The target is a T9SS type A sorting domain-containing protein from Chitinophagaceae, possibly a single domain of it.

Target sequence: MINEVLVNPDPFTNAFTLEINCNQNLHAIVRLINAEDRIVKLFSWYLLKGANITSIEDISSTVGGKCRLDVINQDGTLLHTIDVTQSN

Starting nanobody, numbered sequentially like the target: QVQLVESGGGLVQAGGSLRLSCAASGRTESLFLLGWFRQAQGKEREFVATITWINDFTYYTNSVKGRFTISRDDATNTVYLQMNSLKPEDTAIYYCAAVESNGNPVELIEGGFQYWGQGTQVTVSS

Computed backbone of the complex, before any changes:
């Protein structure tokens, strides 16, 4: 379903470009979880087959550090997860 | 132009149930998401649940999972929030919100939604 999830830059400061490549159309929830295990960004995104690209902006964190980006299917299944790093 | 009208709020004891309704009218054919937000006294408006307009994709904030169910009736352009096992901390004004599709991701915060109802009060007594 999900071929690839790319974040640029990594490390990021307060924004990054997110690219999700998928082999079929699907509705997803995308969430970014900071180093304190708090959801700091949460999106609903209808992904189209191929590349889906957006900017994720205004990402504030008092801690910086290792974050997790999750892509979740409509039945709640975790489809993909990556670690990304926030610089402070 | 989309109009949203909520109904079904009221006073209920803890452990009880309520069903909220959100009737959508106007140019509803381009809607992508309809959802529920709530705002407790002195707090910011927070996301509760969403459903896609064209299929049955649903998503819930963690604090309501297993207790609240969002559903849709295509025939009447109405979305429901069934709230079971209500707690005093569920007390809030509940708002229906909607957003049109433009191919971009929709952040599940107040600023991500275009159309809003006037709100309906839900009060859960302890």

All structures and binding effects described here are computed estimates that only experiments could confirm.

The first mutant changes the binder's L to M at position 34, T to A at 52, N to G at 104 and V to I at 106. According to the prediction, it is better at holding the target. In CDR3, I106 keeps the backbone hydrogen bond to target S44, and G104 only grazes the target. In CDR2, A52 largely gives up the packing on target H27, and F57 leaves target N73. Position 34 makes no steady contact either way. The contacts do not explain the gain, but all four changes are carried forward as the reference.

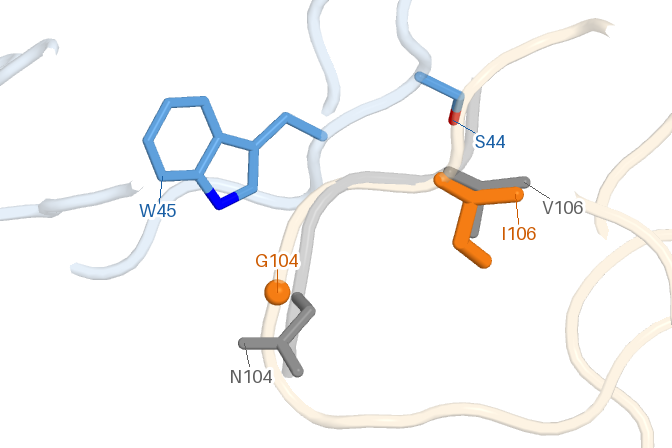
V to I at 106 and N to G at 104 beside target S44 and W45, with old side chains gray, new ones orange and target residues blue. These views use one predicted model apiece and draw its polar contacts as dashes; the text counts only contacts that most of the models share.

The next mutant combines D to G at position 56, F to I at 57, P to G at 105 and L to D at 108; binding drops sharply, per model. No reliable complex is predicted. In the reference, F57 lies against target H27, A28, I29 and Q74, P105 against F43, W45 and T54, and L108 against L42, while D56 hardly reaches Q74. Shrinking or charging several nonpolar contacts probably costs too much, though no single change can be blamed.

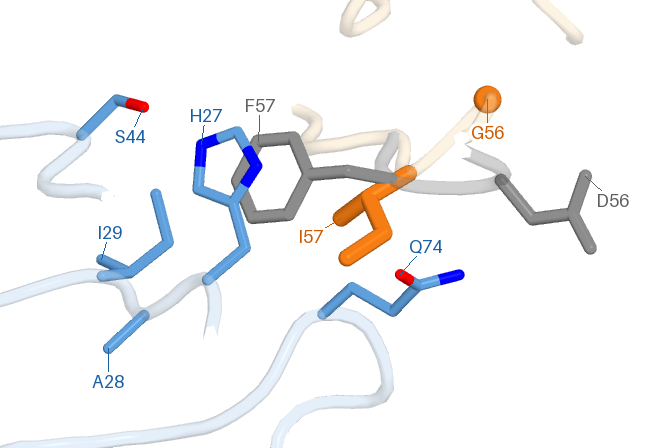
F to I at 57 and D to G at 56, laid onto the reference pose near target H27, I29 and Q74.

With the reference as the baseline, F to V at position 32, F to I at 57 and P to V at 105 greatly lower predicted affinity. The model cannot place this binder with confidence. F32, in CDR1, had rested on target H27 and Y46, so all three changes replace a ring that touches the target with a branched side chain. Their effects cannot be separated here.

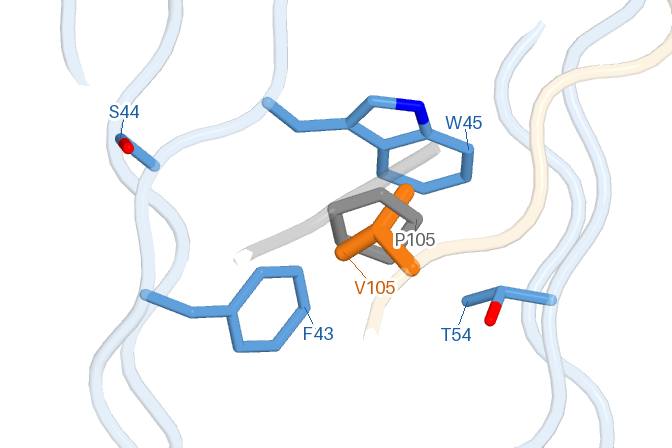
P to V at 105 with target F43, S44, W45 and T54.

The mutant with E to T at position 107 probably binds far worse. E107 forms a salt bridge with target K41 and packs against F43, and without it no dependable pose emerges. Threonine is short and neutral, so it presumably loses both the reach and the charge that suit the lysine.

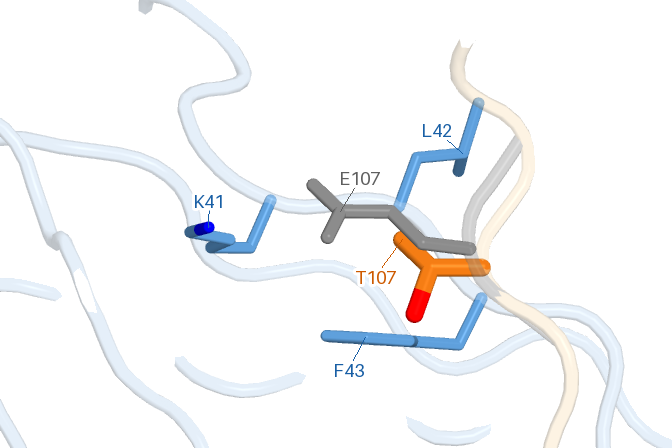
E to T at 107, laid onto the reference pose near target K41, L42 and F43.

According to the prediction, Y to R at position 59 makes the binder much worse at holding the target. This CDR2 tyrosine covers target I29 and L42, and the arginine mutant has no well-defined binding mode. A charged group is likely a poor partner for those two aliphatic side chains.

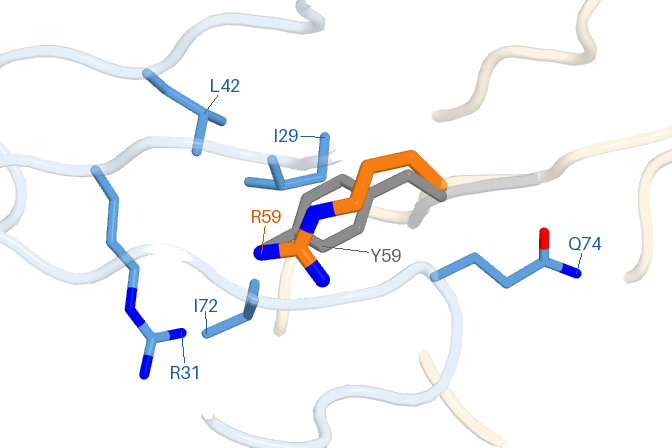
Y to R at 59, laid onto the reference pose near target I29, R31 and L42.

Another mutant carries F to Y at position 57, Y to F at 59 and L to Q at 108; binding falls steeply, per model, and its placement becomes uncertain. The aromatic swaps only add or remove a hydroxyl, but both sit on target I29. Glutamine puts a polar amide where leucine met target L42. Any of these could disturb the nonpolar packing.

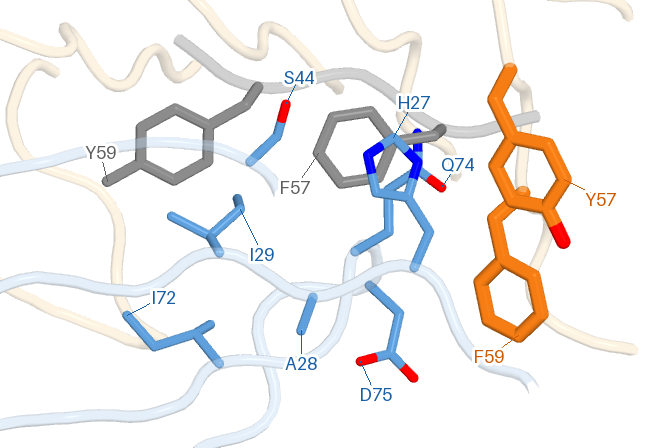
F to Y at 57 and Y to F at 59 with target H27, I29, I72 and Q74.

Against the reference, E to G at position 107 strongly lowers expected affinity. As with threonine, the model finds no convincing complex. Glycine offers nothing to target K41 or F43, and it may also loosen the backbone between binder residues 106 and 108, which both hydrogen-bond to the target strand.

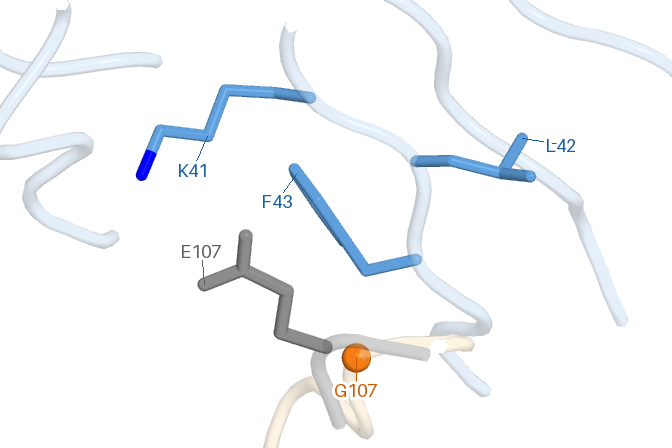
E to G at 107 with target K41, L42 and F43.

The mutant with Y to L at position 59 probably binds much worse. Leucine still meets target I29 but loses the tyrosine's contact with L42, and nothing replaces it. Nonpolar character alone appears insufficient at this position.

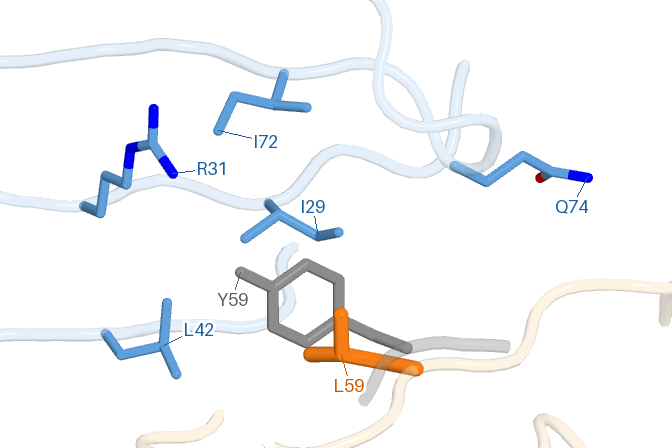
Y to L at 59 with target I29, L42 and I72.

According to the prediction, F to A at position 32, E to P at 110 and Q to D at 114 together make the binder better at holding the target. Alanine gives up the packing of F32 on target H27 and Y46, so that ring is dispensable in this combination. CDR3 positions 110 and 114 have no stable target contact before or after. Proline might stiffen the loop, but the contacts leave the gain unexplained. This mutant becomes the reference.

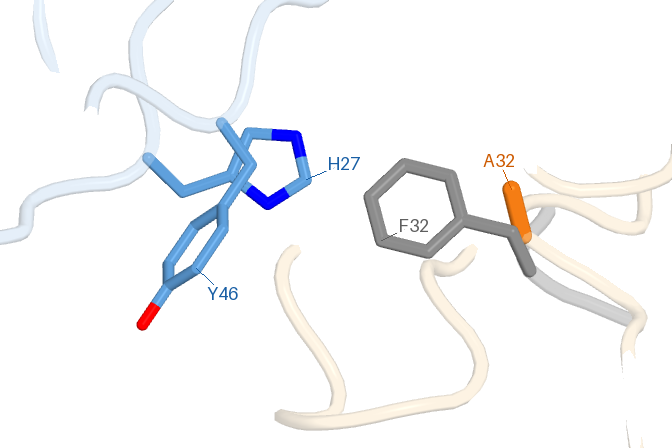
F to A at 32 with target H27 and Y46.

The following mutant has T to R at position 58, P to S at 105 and E to G at 107; binding drops heavily, per model. No trustworthy pose remains. T58 only brushed target Q74, whereas P105 lay against F43, W45 and T54. Glycine at 107, which removes the salt bridge to target K41, was already damaging alone, so little can be learned about the other two changes.

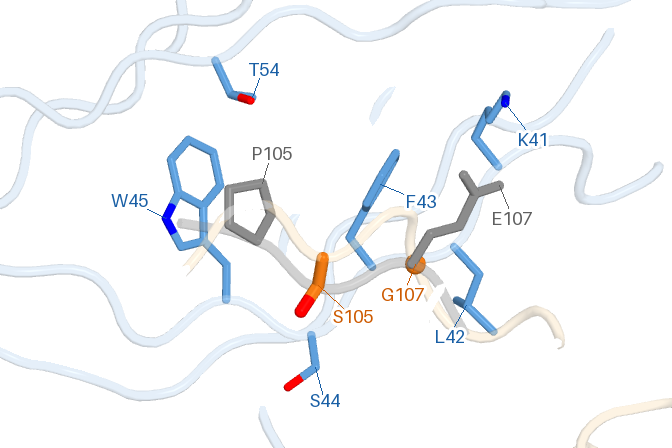
P to S at 105 and E to G at 107, laid onto the reference pose near target K41, F43, W45 and T54.

Relative to the reference, I to F at position 54, F to T at 57 and I to F at 106 sharply lower computed affinity. Binder position 54 loses its packing on target Y46. T57 still touches target H27 and Q74 and hydrogen-bonds to the latter, but no longer covers A28, I29 or N73. Binder N55 also loses its hydrogen bond to H27, while F106 preserves the backbone bond to S44. The thinner CDR2 contact is a plausible cause.

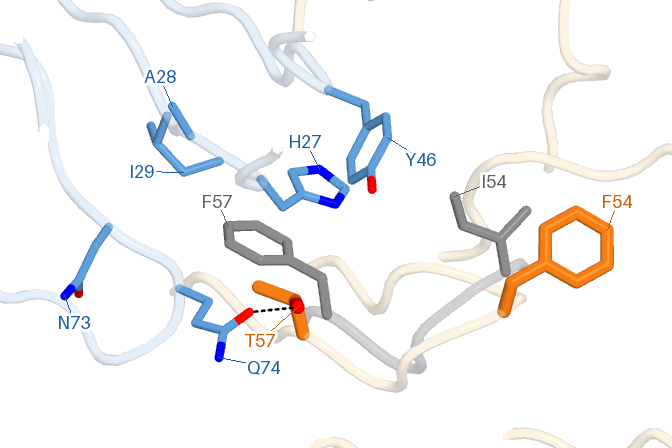
F to T at 57 and I to F at 54 with target H27, I29, Y46 and Q74.

The mutant with T to N at position 58 probably binds about equally. Residue 58 goes from a glancing contact to a backbone hydrogen bond with Q74, in a target loop, but binder N55 loses its bond to H27. The two effects may cancel, and the reference is unchanged.

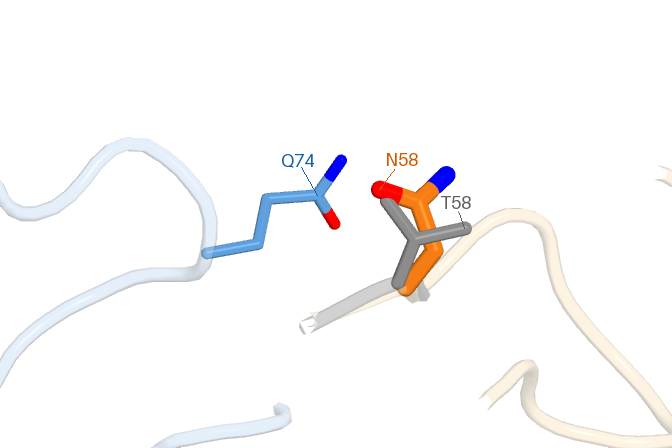
T to N at 58 with target Q74.

According to the prediction, L to H at position 108 makes the binder far worse at holding the target. Histidine retains the packing and backbone bond with target L42, and adds packing and a hydrogen bond with S44. The contacts therefore do not account for the loss. Burying a polar ring beside L42 may cost more than the new bond returns.

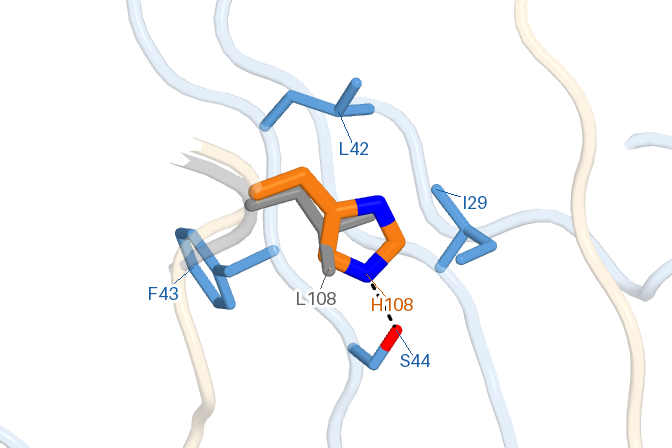
L to H at 108 with target I29, L42, F43 and S44.

Y to I at position 59 is tried next; binding rises, per model. The tyrosine touches target I29, L42 and I72 in the current reference, whereas isoleucine touches I29 and S44. Around it, binder L33 gains packing on S44, framework F47 reaches L42, and T58 makes a backbone hydrogen bond to Q74. Leucine did badly here in an earlier reference, so isoleucine's branching near the backbone may be what lets the surfaces settle together. This mutant becomes the reference.

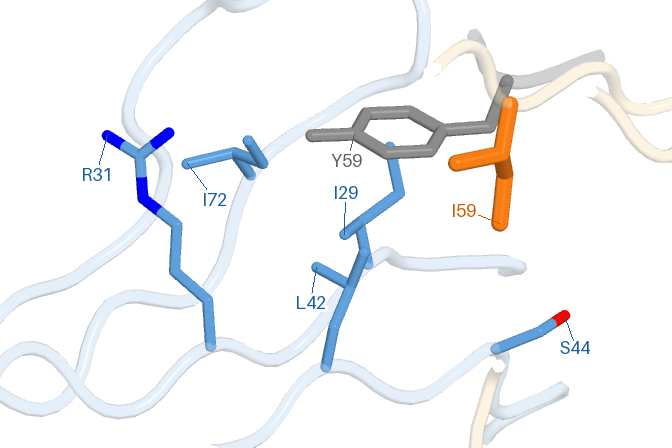
Y to I at 59 with target I29, L42, S44 and I72.

With the new reference as the baseline, E to A at position 107 greatly lowers predicted affinity. The complex again cannot be modelled reliably. Alanine is less flexible than glycine yet cannot pair with target K41 or cover F43, suggesting that the glutamate side chain itself is what matters.

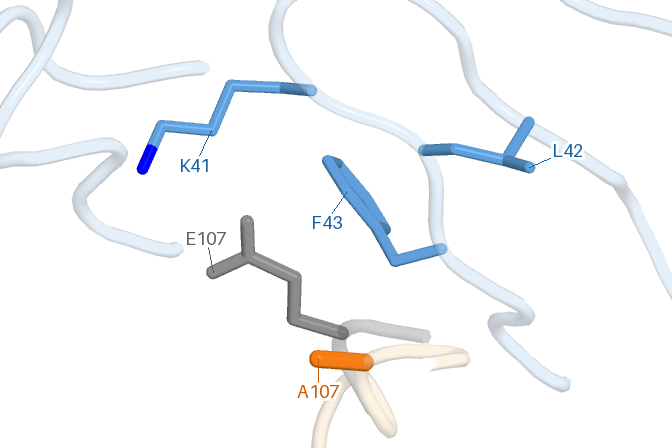
E to A at 107 with target K41, L42 and F43.

The mutant with A to P at position 32, L to E at 33, W to L at 53 and I to Y at 59 probably binds about equally. Binder positions 32 and 53 stay without lasting contacts, and E33 replaces packing on target S44 with a hydrogen bond. Y59 regains target L42 and I72 and binder L108 picks up F43, but the F47 contact and the T58 backbone bond disappear. Gains and losses seem to balance, and the reference stands.

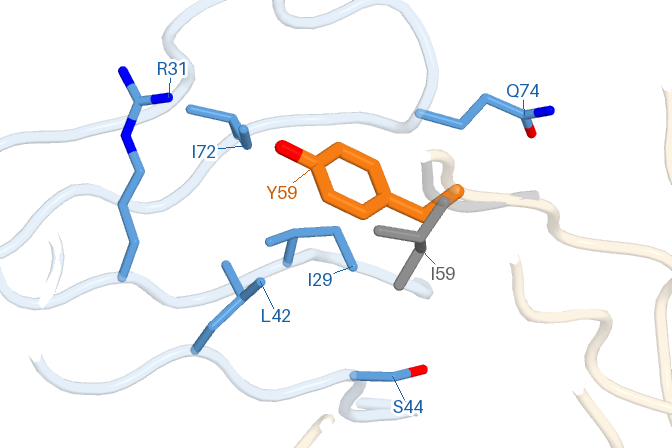
I to Y at 59 with target I29, L42, S44 and I72.

The best design is thus the reference that introduced I59, predicted to bind far better than the start through a confidently modelled interface. It carries A32, M34, A52, I59, G104, I106, P110 and D114.

Final sequence: QVQLVESGGGLVQAGGSLRLSCAASGRTESLALMGWFRQAQGKEREFVATIAWINDFTIYTNSVKGRFTISRDDATNTVYLQMNSLKPEDTAIYYCAAVESNGGPIELIPGGFDYWGQGTQVTVSS

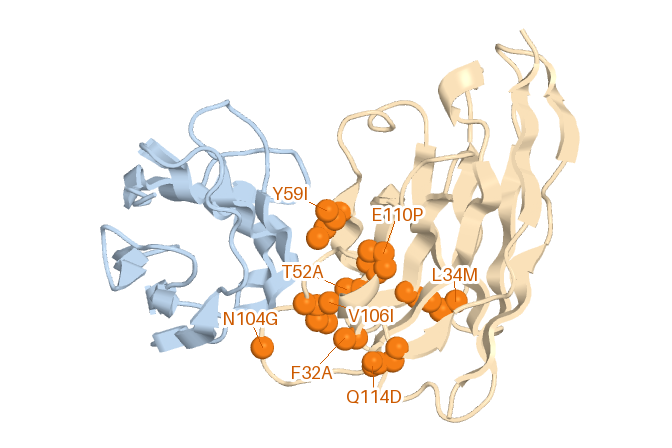
The final complex, with the target pale blue, the binder pale orange and side chains that differ from the start as orange spheres.

The predictions favor a binder whose CDR3 runs along the target strand from K41 to W45, with backbone hydrogen bonds from binder positions 106 and 108 to target S44 and L42. They favor glutamate at 107 for target K41 and F43, and leucine at 108 against L42. In CDR2, isoleucine at 59 is preferred against target I29, with tyrosine workable. F57 over target H27, A28, I29 and Q74, and P105 against F43, W45 and T54, are best retained, although both were only changed alongside other residues. Binder N55 and T58 add hydrogen bonds to target H27 and Q74, while L33 and F47 pack on S44 and L42. The predictions disfavor short neutral residues at 107, histidine at 108, and arginine or leucine at 59, and they give no reason to trade nonpolar packing for an extra hydrogen bond.